A binder for this site on RuvA, the Holliday junction branch migration subunit of Deinococcus radiodurans, had to cover a mixed surface: leucine, isoleucine, phenylalanine and alanine side chains, mostly on helices, bordered by aspartates and arginines. Every structure and outcome here was computed, and none was measured in an assay.

Target sequence: MIAYLSGVVREVREGSAVVVAGGVGYEVQCPAGMLARLKPGEAAEFSTRFIVREDAQLLFGFPDADHLKLFDLLTSVSGVGPKLGLALLSAMPVSALAAGLIGGDVKLLSSVSGVGKKTAERLALELSSKVPEHLAAAASGAAGGKRPARVSSTAGHDAVDALLALGFREAQVRAAVAELLGADPEASADTLIRKALGRLR

Starting binder: SKEEEFEDLLVRLGFLMVKLKRRERRRRKKKSKDSKEDEEFIEAMVSQFKRILKGWKGKGDRKALLRELRRMIRQLRERLSQ

Predicted complex (target, then binder):
Amino acid sequence: MIAYLSGVVREVREGSAVVVAGGVGYEVQCPAGMLARLKPGEAAEFSTRFIVREDAQLLFGFPDADHLKLFDLLTSVSGVGPKLGLALLSAMPVSALAAGLIGGDVKLLSSVSGVGKKTAERLALELSSKVPEHLAAAASGAAGGKRPARVSSTAGHDAVDALLALGFREAQVRAAVAELLGADPEASADTLIRKALGRLR
Amino acid sequence: SKEEEFEDLLVRLGFLMVKLKRRERRRRKKKSKDSKEDEEFIEAMVSQFKRILKGWKGKGDRKALLRELRRMIRQLRERLSQ
Repeated sequence: MIAYLSGVVREVREGSAVVVAGGVGYEVQCPAGMLARLKPGEAAEFSTRFIVREDAQLLFGFPDADHLKLFDLLTSVSGVGPKLGLALLSAMPVSALAAGLIGGDVKLLSSVSGVGKKTAERLALELSSKVPEHLAAAASGAAGGKRPARVSSTAGHDAVDALLALGFREAQVRAAVAELLGADPEASADTLIRKALGRLR
Repeated sequence: SKEEEFEDLLVRLGFLMVKLKRRERRRRKKKSKDSKEDEEFIEAMVSQFKRILKGWKGKGDRKALLRELRRMIRQLRERLSQ
């Protein structure tokens, strides 16, 4: 199990990089945005996921733990393999992808090559409650609707603010509210607070 | 029911606390002496809320806990009017 890699970039390929660490060259498959920033001869660090198959040993690399977490979540969905997980992480920033998953934006998800309507629907259904809200915080989160997306986004922020003001821990509050919004994107702040209070300690 | 009232009061408490925290932040940025008083009051309210919540989930007297929670809300409203 390879969870981290620090080495010197020897070569950048299409879809991967060769990274030398301790005299060994590891082929690391990465999102396109990360590969575009790598330069041969420079040091680089990767958060990694090692996947073993009967006929392959595959190493996937990401710039930080947030990318890796989202990759693990994406690939946990039936019908989404590592290739599709990388395609999703290559097509848009983590914040935009997380927002699309939380908001159930099937059109955004299915815009990615290899992601059909049914796969996009499954991703939204299974992951909207599992994606941490903080991954979406940098994105504008505009889901396209005139009212429901704004109300849900406003309600989520109001619920988080109220729960933080009551002294609950931020990580727990954001996870609980994001999970509840995933199950009911149109929930009011009142509803989110009530349900979250039953889950928080 | 007592369960419904408890939840209603907690929602009200949460929003009142947000208002007070926003006031404390504004006063701190203006270097107002009242900022420290607001901060101390907020800390006291959080501590009292945690005790009420523990009693509610445990075997505490729920009627008495609701009275305490209503008192907290009155105290917060009074504080915010200052």

The binder had 82 residues, so all higher residue numbers belong to the target. Its first helix lay across the site, with salt bridges from Asp8 to Arg194 and Arg22 to Asp161, while its second helix met Leu166 and Phe168. Each variant was made from, and compared with, the best design so far, the incumbent.

R22N+K50Y replaced Arg22, the partner of Asp161, and Lys50, which grazed Gly167 from the second helix. The variant was a much poorer predicted binder, with no reliable pose. Losing the salt bridge may have hurt, although the tyrosine could also have contributed.

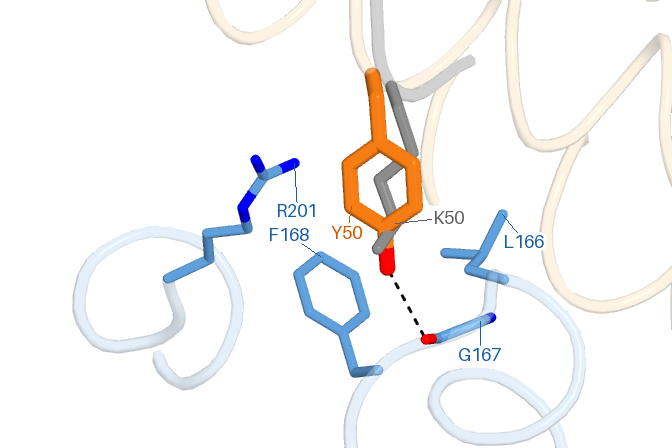
K50Y near Leu166, Gly167, Phe168 and Arg201, with the old side chain gray, the new one orange and target residues blue. Throughout, dashed lines are the polar contacts of just the one model drawn; some don't hold up in repeat predictions, and the text doesn't count them.

In G14W+K50T, Lys50 changed along with Gly14, a first-helix residue lying lightly against Ala162, Ala165 and Leu166. This was a far poorer predicted binder and could not be placed confidently. Tryptophan plausibly needed room that the closely approaching helices did not offer.

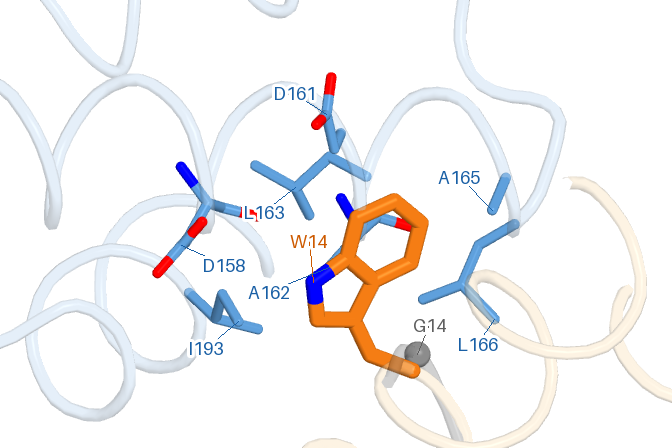
G14W laid onto the incumbent's pose, near Ala162, Ala165 and Leu166.

L13V+K57N shortened Leu13, which rested on Leu166, and second-helix Lys57, which brushed Leu200 and Arg201. Predicted binding was about unchanged, and the incumbent stayed. Val13 only grazed Leu166, Asn57 only grazed Arg201, and Leu53 stopped packing against Phe168, all at little apparent cost.

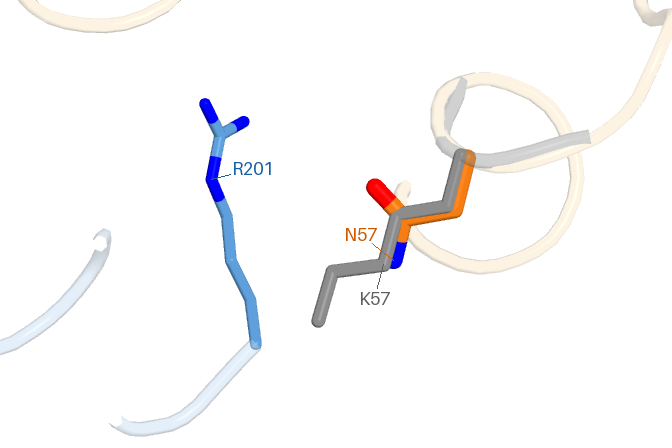
K57N beside Arg201, with the earlier binder laid onto the new pose.

V11A+K21I altered Val11, nestled among Asp190, Ile193 and Arg194, and Lys21, which lay on Ala165. A much poorer predicted binder resulted, lacking a dependable pose. Alanine may have left a gap at a central contact, but its effect was not separated from the isoleucine's.

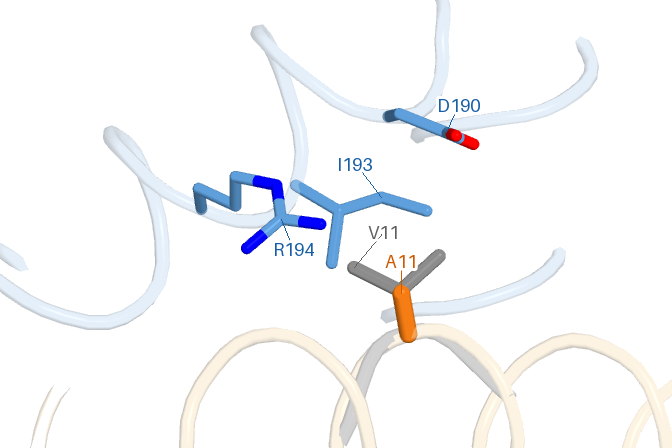
V11A laid onto the incumbent's pose, facing Asp190, Ile193 and Arg194.

K50F+K57N exchanged the lysines that skimmed Gly167 and Leu200/Arg201, respectively. The variant was a better predicted binder and became the incumbent. Phe50 packed against Gly167 and Phe168, while Asn57 hardly reached Arg201. A flat ring covering this loop was the likely benefit, though neither substitution was tested alone.

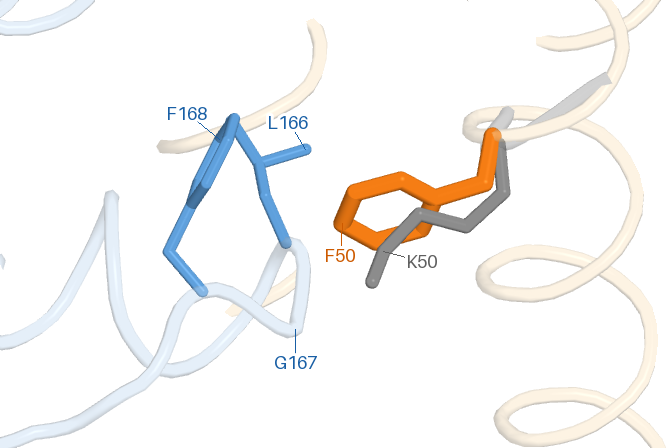
K50F by Leu166, Gly167 and Phe168, with the earlier binder laid onto the new pose.

I42L changed a second-helix residue with no persistent target contact. It was a comparable predicted binder and was not kept. Leu42 also stayed clear of the target, and Lys21 lost its packing on Ala165 without evident penalty.

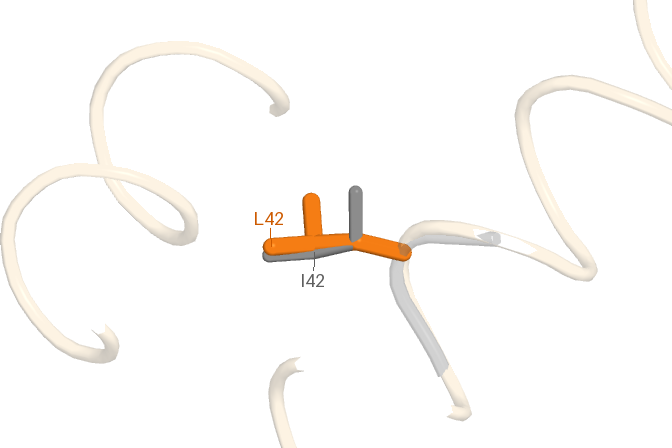
I42L, with the earlier binder laid onto the new pose and no target residue close enough to draw.

L10Y+K19P+F49L replaced Leu10, which lay against Leu197; Lys19, which had no steady contact; and Phe49, which covered Leu166 and Phe168. The combination was a far poorer predicted binder, and its placement was uncertain. Proline, lacking a backbone NH, could have disrupted the first helix, and the tyrosine hydroxyl may have suited its nonpolar surroundings badly.

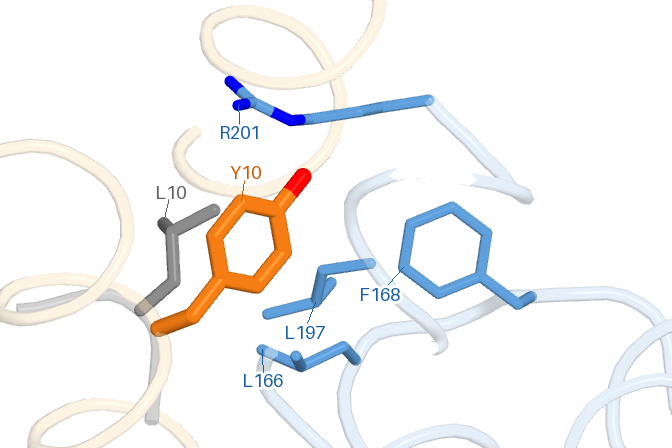
L10Y laid onto the incumbent's pose, near Leu166, Phe168, Leu197 and Arg201.

F6Q+K19P+F49L combined the same substitutions at 19 and 49 with replacement of Phe6, which leaned on Arg201. It too was a much poorer predicted binder. Gln6 scarcely met Arg201, Pro19 made no steady contact, and Leu49 packed only on Leu166. Phe15 gained Ala189, but the Glu3–Arg201 salt bridge went, as did packing of Leu13 on Leu166 and Leu53 on Arg201. Such scattered losses would fit a distorted helix, without proving proline responsible.

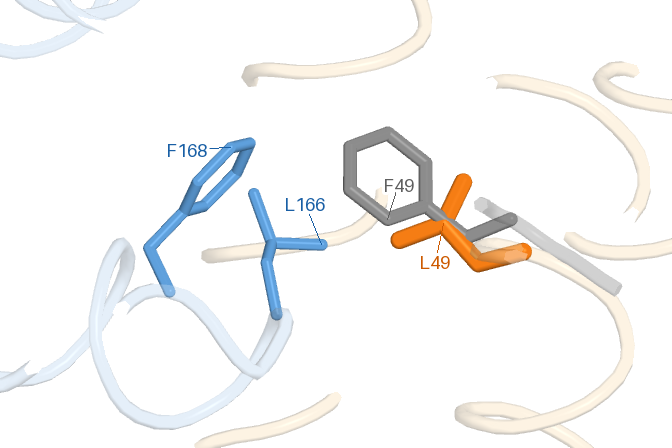
F49L next to Leu166 and Phe168.

S47A changed a second-helix serine that did not engage the target. The variant was neither a better nor a poorer predicted binder, and was set aside. Ala47 likewise found no partner.

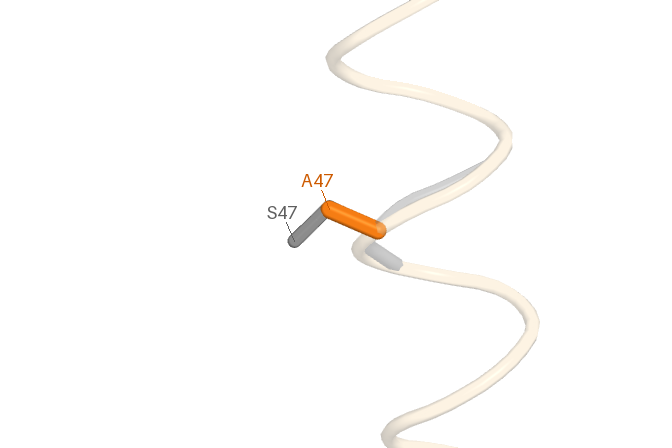
S47A, with the earlier binder laid onto the new pose and no target residue within drawing range.

E4S removed a glutamate in marginal contact with Arg194, early in the first helix. Predicted binding stayed about level, so Glu4 remained. Ser4 had no lasting contact, suggesting that this peripheral charge added little.

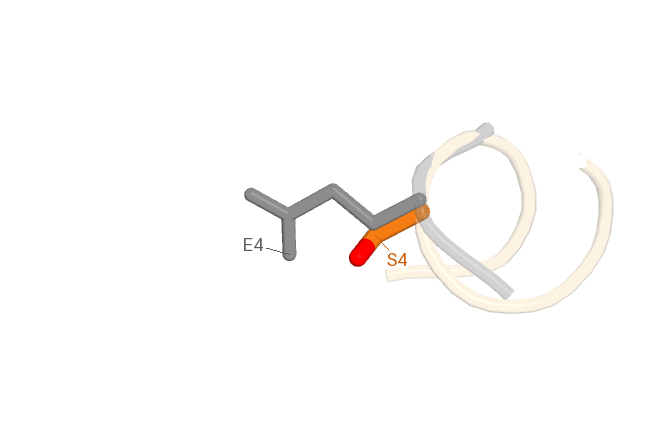
E4S, with no target residue near enough to show.

F15V took away the first-helix ring that packed against Ile193. That made a poorer predicted binder. Val15 merely brushed Ala162 and was probably too short to cover the isoleucine.

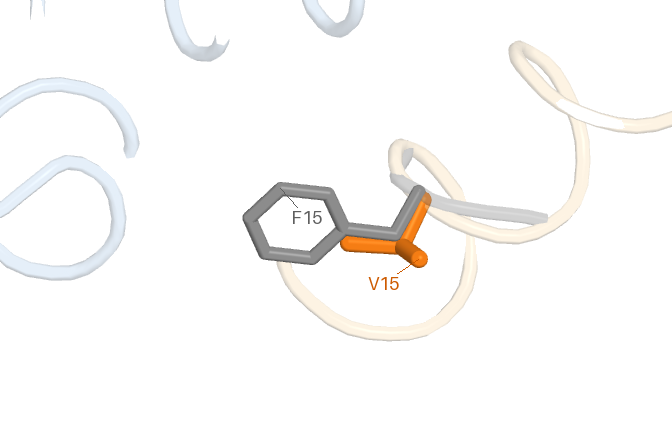
F15V, with the earlier binder laid onto the new pose and no target residue close enough to draw.

L13S+K19I+R26L changed Leu13, on Leu166, and two first-helix residues without steady contacts. The variant was a far poorer predicted binder with no trustworthy pose. Serine would cover a leucine poorly, and exchanging exposed charges for greasy side chains may have added to the harm.

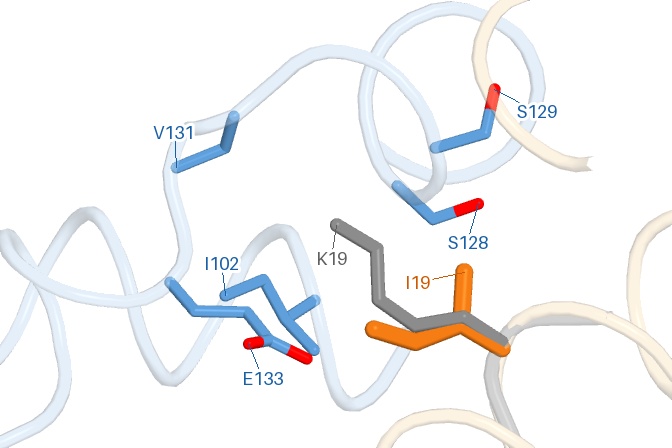
K19I laid onto the incumbent's pose, with Ile102, Ser128, Ser129, Val131 and Glu133 drawn.

V46M lengthened a second-helix valine seated on Leu166. A poorer predicted binder emerged. Met46 only skimmed Ala165, Leu166 and Gly167, although Lys21 gained a hydrogen bond to the Ala165 backbone and Phe50 reached Leu166. Compact valine apparently fitted better than flexible methionine.

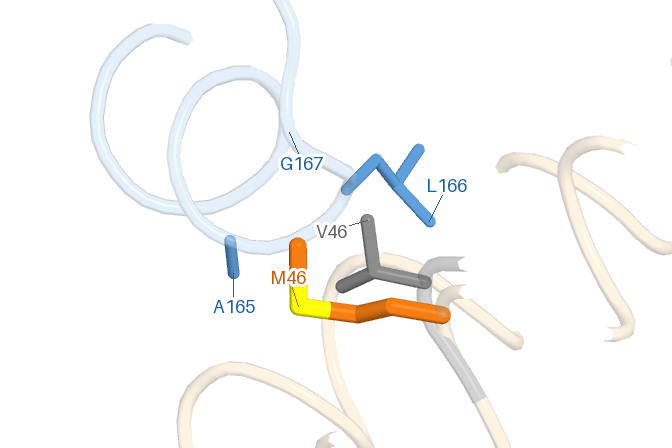
V46M alongside Ala165, Leu166 and Gly167.

L13A+F50L reduced both Leu13, on Leu166, and Phe50, on Gly167 and Phe168. This variant was a much poorer predicted binder. Both new residues barely reached Leu166, while Asn57 settled against Arg201. Thinner nonpolar coverage from both helices was the probable cause.

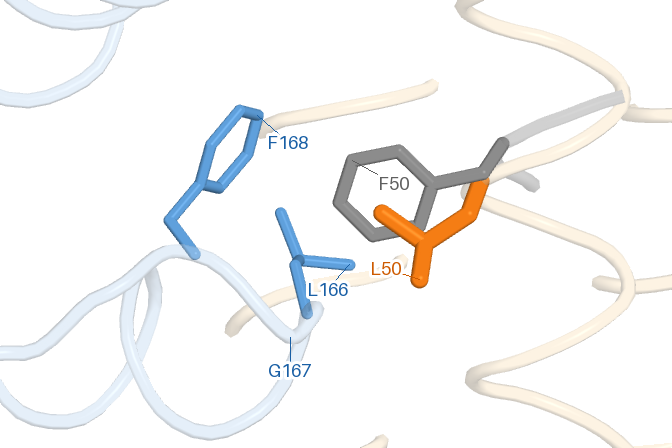
F50L near Leu166, Gly167 and Phe168.

G14E+F49Y put a carboxylate at the glycine facing Ala162, Ala165 and Leu166, and a hydroxyl on the ring covering Leu166 and Phe168. The result was a far poorer predicted binder, without a credible pose. Crowding or burial of either polar group could explain it.

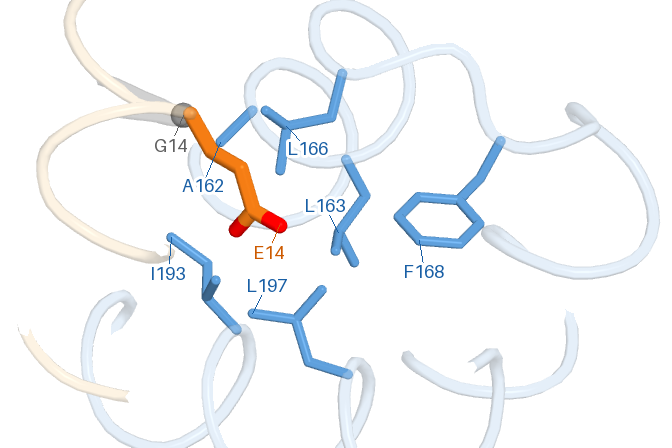
G14E laid onto the incumbent's pose, among Ala162, Leu163, Leu166 and Ile193.

G14F+R22S enlarged the same glycine and removed the arginine paired with Asp161. Again the variant was a much poorer predicted binder with an unresolved pose. Aromatic and charged replacements for Gly14 had fared alike, pointing toward lack of space, although the lost salt bridge offered another explanation.

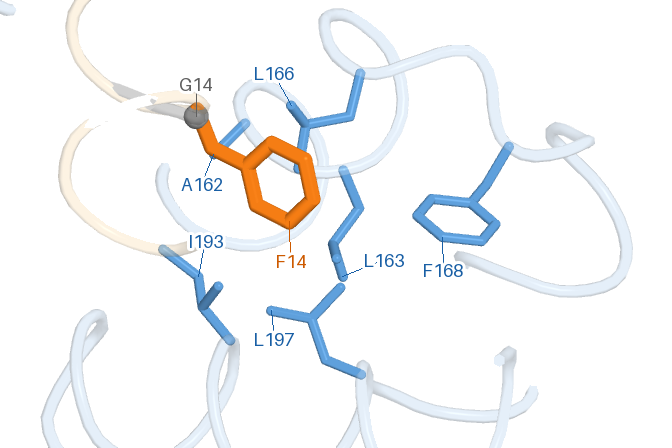
G14F laid onto the incumbent's pose, among Ala162, Leu163, Leu166 and Ile193.

L10F replaced the first-helix leucine resting on Leu197. It gave a better predicted binder, which took over as incumbent. The pose shifted, Phe10 packed against Leu163, Leu166, Phe168, Ile193 and Leu197, and Phe6 moved from Arg201 to Leu197. The ring seemed to fill a nonpolar hollow more completely, without the hydroxyl that tyrosine had brought there.

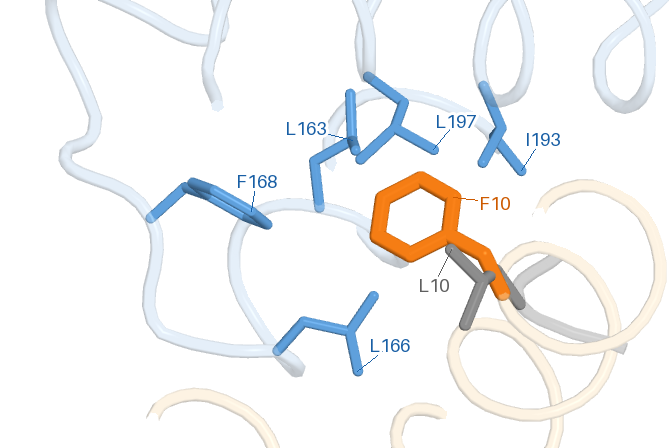
L10F amid Leu163, Leu166, Phe168, Ile193 and Leu197.

F15Y+E43R+F49V changed Phe15, on Ile193; second-helix Glu43, with no steady contact; and Phe49, on Leu166 and Phe168. The variant was a better predicted binder, and all three substitutions were retained. Tyr15 packed on Asp190 and Ile193 and hydrogen-bonded to Asp190, Arg43 stayed out of contact, and Val49 only grazed Leu166. As the pose shifted, Trp56 packed against Arg201 and Asn57 hydrogen-bonded to it, while Phe6 left Leu197 and Phe10 left Leu163 and Leu166. The new polar contacts may have outweighed the lost packing, but no single substitution could be credited.

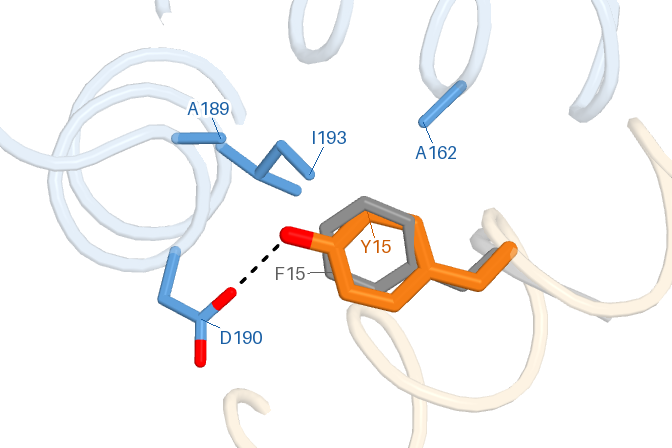
F15Y near Ala162, Ala189, Asp190 and Ile193.

That variant was the best overall, a far better predicted binder than the start, with a confidently modelled interface. It carried L10F, F15Y, E43R, F49V, K50F and K57N.

Final binder: SKEEEFEDLFVRLGYLMVKLKRRERRRRKKKSKDSKEDEEFIRAMVSQVFRILKGWNGKGDRKALLRELRRMIRQLRERLSQ

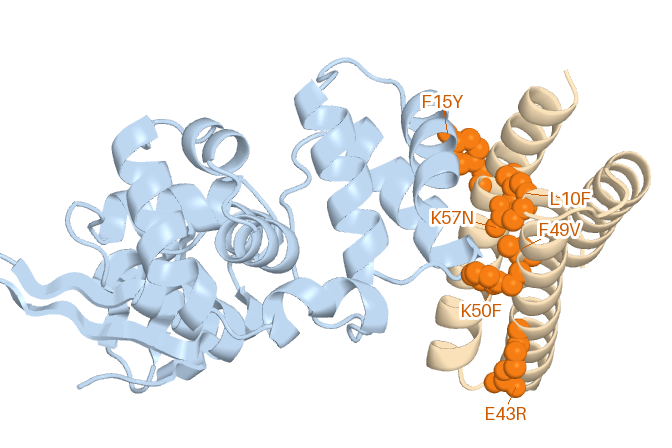
The final complex, with the target pale blue, the binder pale orange and side chains that differ from the start as orange spheres.

For this target, the predictions favored a nonpolar first-helix face: phenylalanine at binder position 10 against Leu197, Val11 against Ile193 and its neighbors, Leu13 on Leu166, and Met17 and Val18 over Ala165 and Ala162. Position 15 favored a ring on Ile193, with tyrosine also able to bond to Asp190. On the second helix they favored compact Val46 and an aromatic residue at 50 over Gly167 and Phe168, supported by Leu53; the ring at 49 was dispensable in the final combination. Around the rim, Glu3, Asp8 and Arg22 complemented Arg201, Arg194 and Asp161, while Trp56 and Asn57 further engaged Arg201.

The predictions disfavored valine at 15 and methionine at 46. More tentatively, because other substitutions accompanied them, they argued against enlarging Gly14, placing proline at 19 or tyrosine at 10, cutting Val11 to alanine or Leu13 to alanine or serine, and giving up Arg22.